An exposed phenylalanine near the start of the target chain marks one end of the site examined here, and a tryptophan on its last strand marks the other. The target was the OCT domain of the probable chloroplastic GTP-binding protein OBGC1 from Oryza sativa subsp. japonica, and the binder was a 70-residue minibinder.

Target sequence: ERRAPMNEFEIFHDKGTNTWNVVGAGIERFVQMTNWQYSESLKRFQHALEACGVNKTLIKRGVKEGDTVVVGEMEMVWTD

Starting binder sequence: GFQMVNESPAERVVRLGRVVISTGRLYEYFERERAASGGRDPKINRIYERARPIFRKIRRAYLEALRAAQ

All structures and binding effects described here are model predictions, and experiments might show otherwise.

In the starting complex, the binder's short N-terminal strand paired with target V77 and T79, and two binder helices lay across the target's sheet and neighbouring loops. Each variant was made from, and compared with, the best design up to that point, called the template.

## Variant 1: R50L

In silico, R50L should raise affinity for the target. R50, on the binder's second helix, had rested against target V23, A25 and E28, forming a salt bridge with E28. Leucine gave up the bridge but kept the packing and added target G24, while binder K57 gained a hydrogen bond to target Q32. This largely nonpolar patch probably suited a compact hydrocarbon better than a charged group. R50L entered the template.

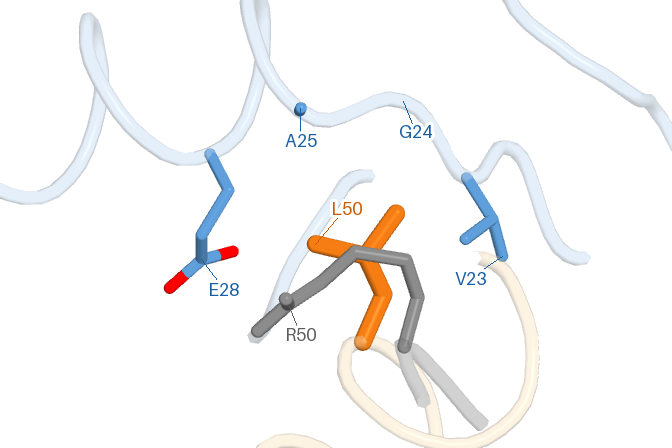
R50L beside target V23, G24, A25 and E28, with the old side chain in gray, the new one in orange and target residues in blue. Dashes in these pictures mark polar contacts in a single prediction; the description keeps to bonds found in a majority of the models.

## Variant 2: I58R

The I58R variant's affinity was estimated to be far lower than the template's. Further along the second helix, I58 had leaned on target E73. Arginine instead reached V70 and hydrogen-bonded to N21 and the G72 backbone, and binder I54 lost its contact with G72. The new bonds may not have repaid the cost of drawing a bulky, charged group out of water. I58 was retained.

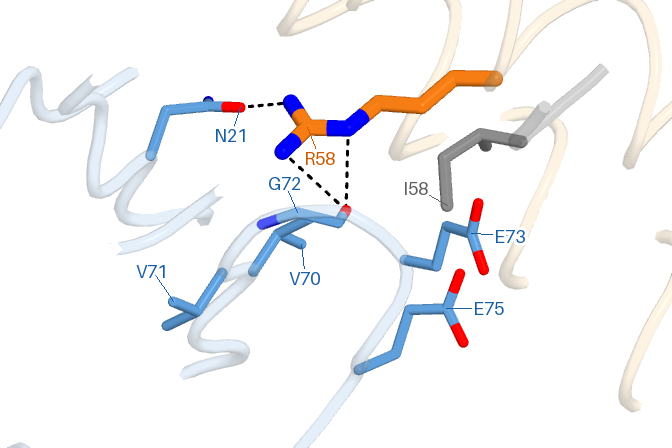
I58R with target N21, V70, V71, G72, E73 and E75.

## Variant 3: F2W

With F2W in place, predicted binding was weaker than for the template. F2, on the binder's strand, occupied a hydrophobic pocket lined by target L49, L58, V69, M76 and W78, and also touched Q46 and N55. Tryptophan kept these neighbours, added V54 and V71, and hydrogen-bonded to N55. More contact thus brought no benefit, perhaps because the larger ring crowded the pocket. The mutation was discarded.

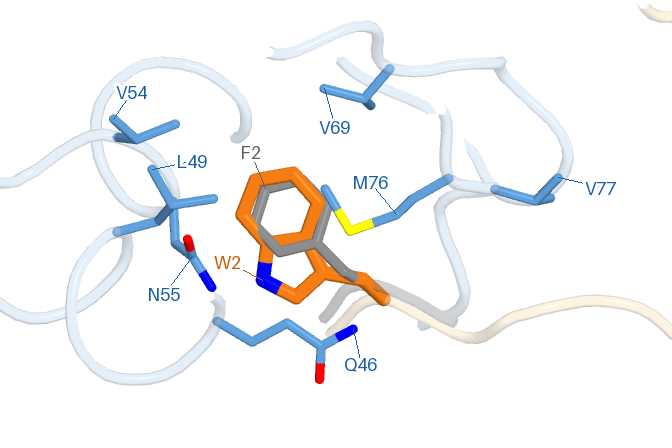
F2W among target Q46, L49, V54, N55, V69, M76 and V77.

## Variant 4: F2L

In silico, the F2L variant's affinity improved over the template. Leucine no longer touched target N55, but still met L49, L58, V69, M76 and W78, and its backbone formed a hydrogen bond with Q46. Binder M4 also came to rest on target M76. Taken with F2W, this suggested that an aliphatic side chain let the strand settle more comfortably than an aromatic ring did. F2L joined R50L in the template.

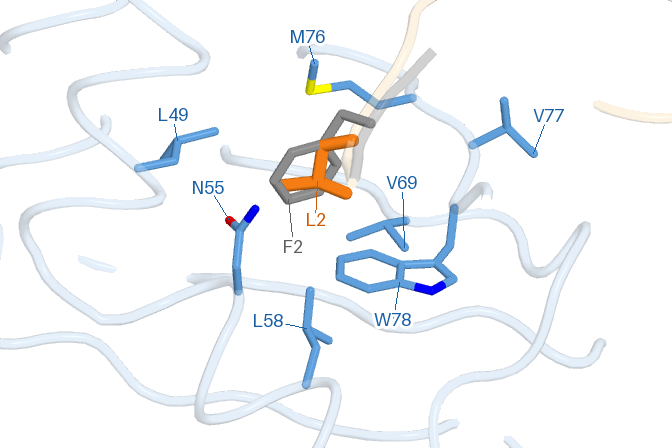
F2L among target L49, N55, L58, V69, M76, V77 and W78.

## Variant 5: L16F

The modelling suggested that L16F left affinity lower. L16, on the binder's first helix, had lain against target E75, which phenylalanine only grazed. Binder I58 also lost touch with E75, and binder E7 came near it, bringing like charges together. Although binder V19 and T23 gained contacts, the rigid ring seemed a poorer fit beside this glutamate. The template kept L16.

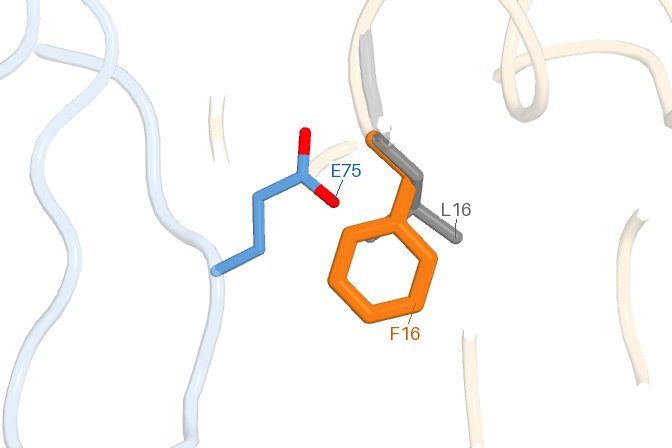
L16F next to target E75.

## Variant 6: I21T

The computed verdict on I21T was essentially unchanged binding. Isoleucine and threonine at this first-helix position both touched T17, in a target loop. Both branch at the beta carbon, and the smaller, more polar threonine apparently sufficed for so limited a contact. The mutation was not carried forward.

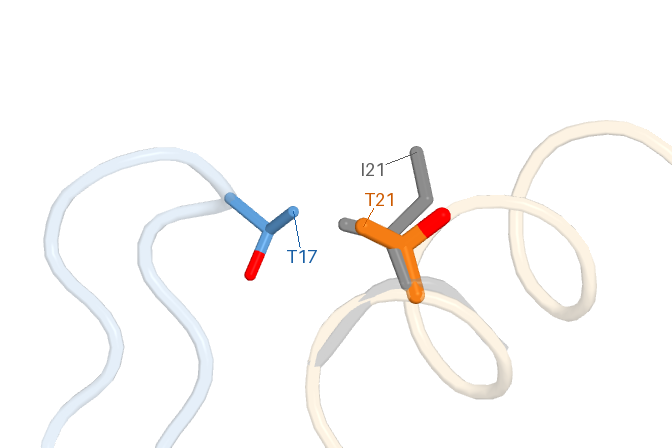
I21T next to target T17.

## Variant 7: L26M

In silico, L26M should lower affinity for the target. L26, on the first helix, had covered the target's exposed phenylalanine, F12, along with N21. Methionine kept both and extended to V23, but binder F30 and I47 lost their hold on F12, while Y29 moved onto it. Branched leucine may have organized this hydrophobic cluster better than the flexible methionine. L26 stayed.

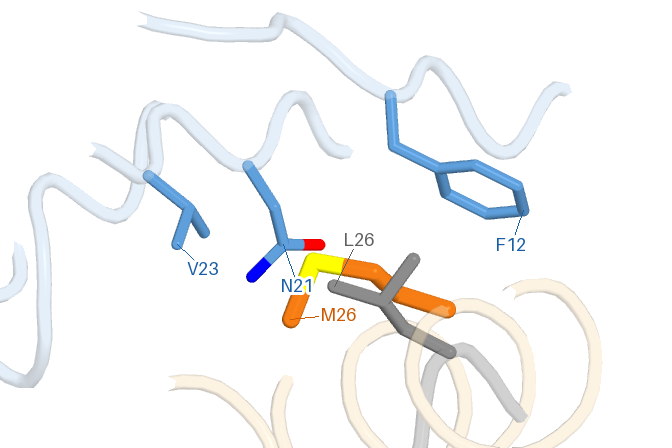
L26M with target F12, N21 and V23.

## Variant 8: I54F

The I54F variant's affinity was estimated to be much lower than the template's. I54, on the second helix, sat against G72 in a target loop, where the absence of a side chain allows a close approach. Phenylalanine spread onto V70 and E73, and binder I58 lost its own contact with E73. The ring was probably too large for the space between helix and loop, and it was not kept.

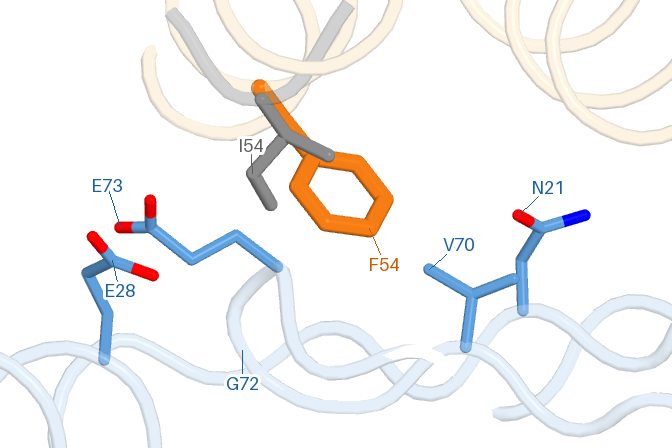
I54F with target N21, E28, V70, G72 and E73.

## Variant 9: R59E

With R59E in place, modelled binding was about the same as for the template. Neither residue at this second-helix position made a lasting contact with the target. Small shifts occurred around target E75, but reversing a charge outside the interface appeared to matter little. The template was left as it was.

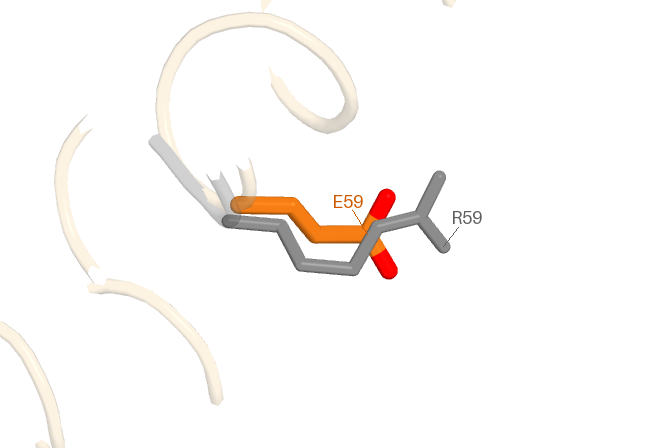
R59E, with no target residue close enough to be drawn.

## Variant 10: I54Y

In silico, the I54Y variant's affinity declined sharply relative to the template. Tyrosine preserved isoleucine's contact with target G72 and reached V23 and E28, while binder L16 and I58 both came away from target E75. Phenylalanine and tyrosine found different neighbours yet both fared badly, which pointed to their shared bulk as the likely cause. I54 was again retained.

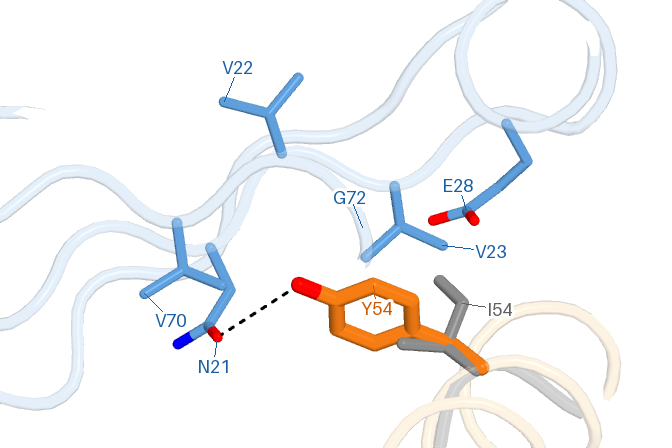
I54Y with target N21, V22, V23, E28, V70 and G72, the old binder laid onto the new pose.

## Variant 11: S22E

It would seem from the predictions that S22E left affinity far lower. S22, on the first helix, had nestled against target D14 and T19 and hydrogen-bonded to N21. The glutamate variant could not be placed reliably on the target, so its contacts were unknown. A longer, acidic side chain could plausibly have crowded the sheet and been repelled by D14. The mutation was dropped.

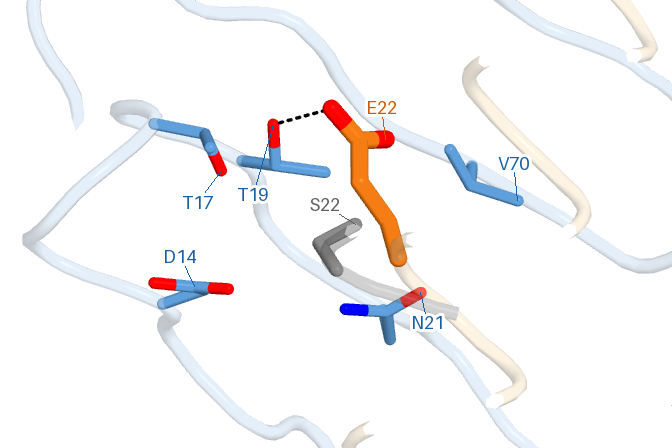
S22E with target D14, T17, T19, N21 and V70.

## Variant 12: G1M

The predicted verdict on G1M was little change in binding. The binder's first residue had hydrogen-bonded to both the backbone and the side chain of target T79. Methionine kept only the backbone pairing and added no packing. The position appeared to act mainly through its main chain, and G1 remained.

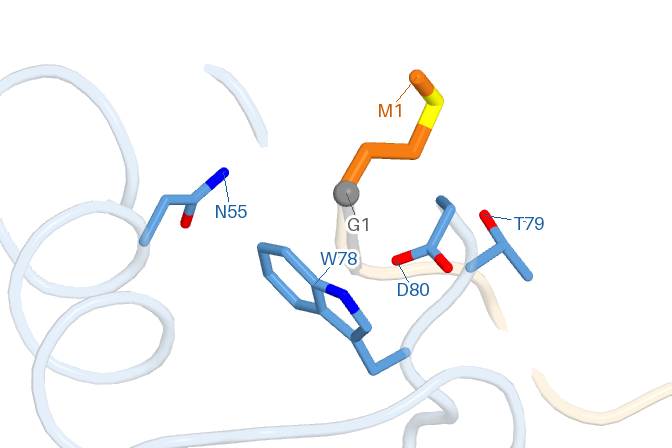
G1M with target N55, W78, T79 and D80.

## Variant 13: L2M

In silico, L2M should not appreciably alter affinity for the target. Like leucine, methionine formed the backbone hydrogen bond to target Q46 and met L49, V69, M76 and W78, although it missed L58. The result fitted a pocket that accepted medium-sized aliphatic side chains more readily than rings. The template kept L2.

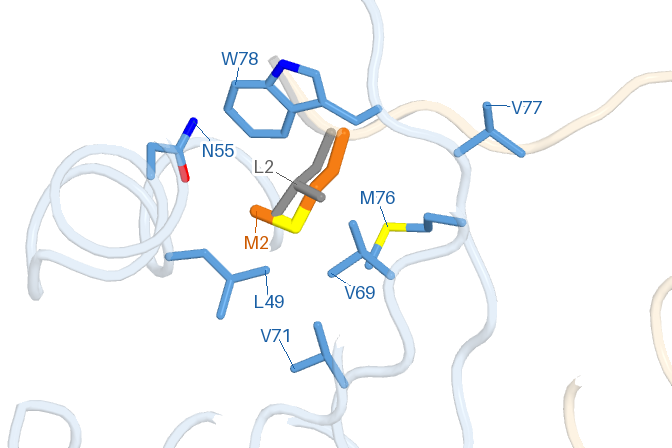
L2M among target L49, N55, V69, V71, M76, V77 and W78.

## Variant 14: V5P

The V5P variant's affinity was estimated to be higher than the template's. Both residues, in the loop following the binder's strand, rested on target V77, so the contacts did not explain the gain. Proline restricts backbone rotation and may have held the loop nearer its bound shape. V5P was added to the template alongside F2L and R50L.

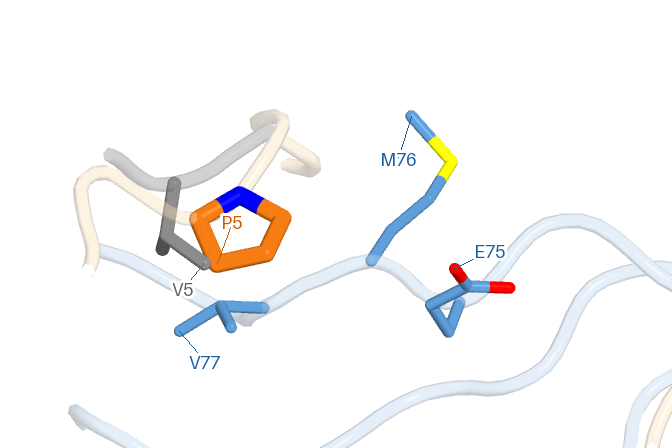
V5P with target E75, M76 and V77.

## Variant 15: K57G

With K57G in place, binding was predicted to be weaker than for the template. K57, on the second helix, had lain along target E73 and formed salt bridges with both E28 and E73. Glycine made neither bridge and scarcely reached E73. Binder R15 gained a bridge to target E75, but this apparently did not offset the lost charge pairs or glycine's tendency to loosen a helix. K57 stayed.

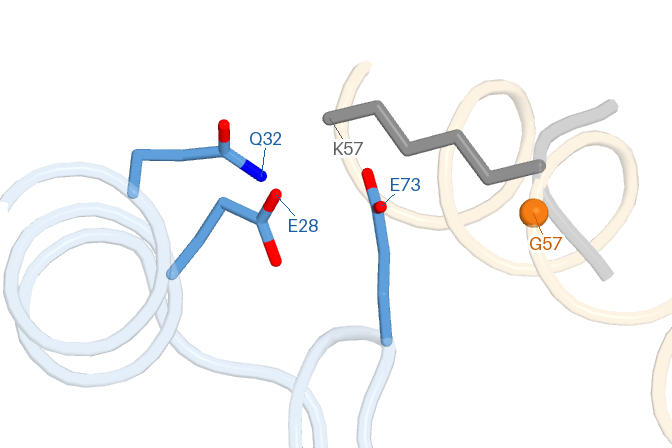
K57G with target E28, Q32 and E73.

## Variant 16: K57H

In silico, the K57H variant's affinity fell far below the template's. Histidine, shorter and mostly uncharged at neutral pH, replaced the lysine's salt bridges with a hydrogen bond to target E73 and packing against Q32. Elsewhere, binder P5 left target V77, and R18 replaced R12 as the salt-bridge partner of target E75. Since glycine also lacked the charge but cost less, this wider rearrangement may have added to the loss. The mutation was discarded.

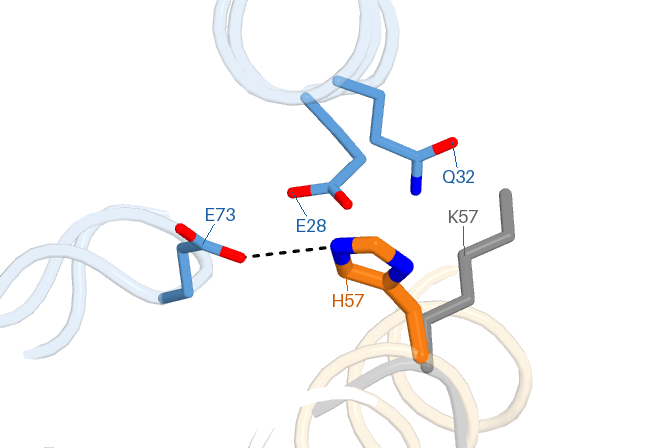
K57H with target E28, Q32 and E73, the old binder laid onto the new pose.

## Variant 17: L50E

The calculations suggested that L50E left affinity lower. Glutamate kept leucine's packing on target G24 and A25 and hydrogen-bonded to their backbones, while binder R15 lost its bond to target T68. Shedding water from a carboxylate, close to the acidic target E28, probably cost more than the new bonds returned. Leucine had now outperformed a charged residue of either sign here, and it was retained.

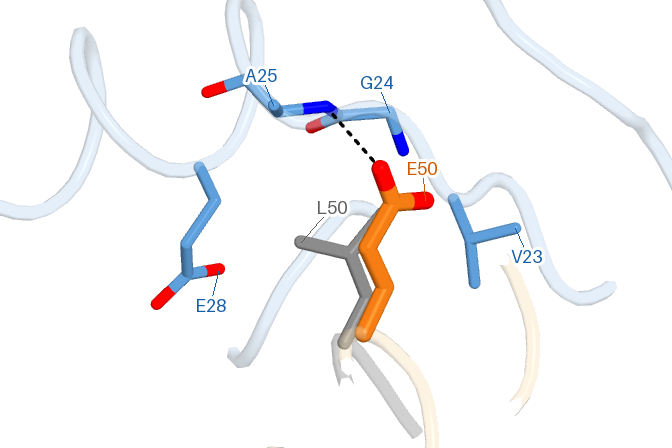
L50E beside target V23, G24, A25 and E28.

## The final design

The best design overall combined F2L, V5P and R50L. Its predicted binding was much stronger than that of the starting design, and its interface was modelled with confidence.

Final binder sequence: GLQMPNESPAERVVRLGRVVISTGRLYEYFERERAASGGRDPKINRIYELARPIFRKIRRAYLEALRAAQ

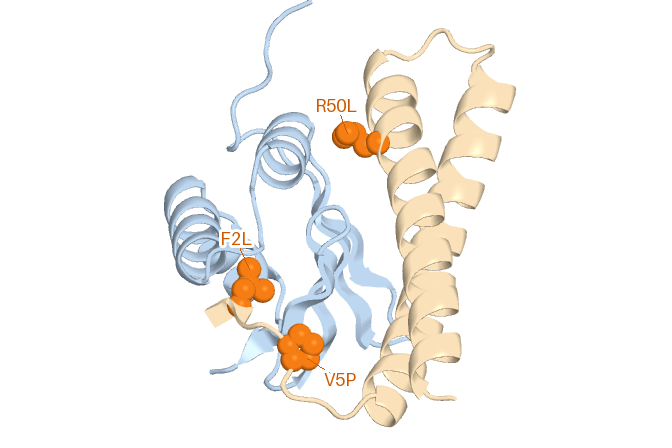
The whole final complex, with the target in pale blue, the binder in pale orange and the side chains that differ from the start as orange spheres.

At the strand end of the site, the predictions favored backbone pairing with target V77 and T79, leucine or methionine at binder position 2 in the pocket beside target W78, and proline at position 5. On the first helix they favored leucine at 16 against target E75, a small serine at 22 near D14, and leucine at 26, which covered target F12 together with binder F30 and I47. On the second helix they favored leucine at 50 over the target's G24 and A25, isoleucine at 54 and 58 against its G72 and E73, and lysine at 57 between its E28 and E73. Binder positions 1, 21 and 59 each tolerated the substitution tried.

The predictions argued against aromatic rings at binder positions 2, 16 and 54, methionine at 26, glutamate at 22, charged residues at 50, arginine at 58, and loss of the positive charge at 57. Overall, they favored compact, well-fitting side chains over larger or charged ones that merely touched more of the target.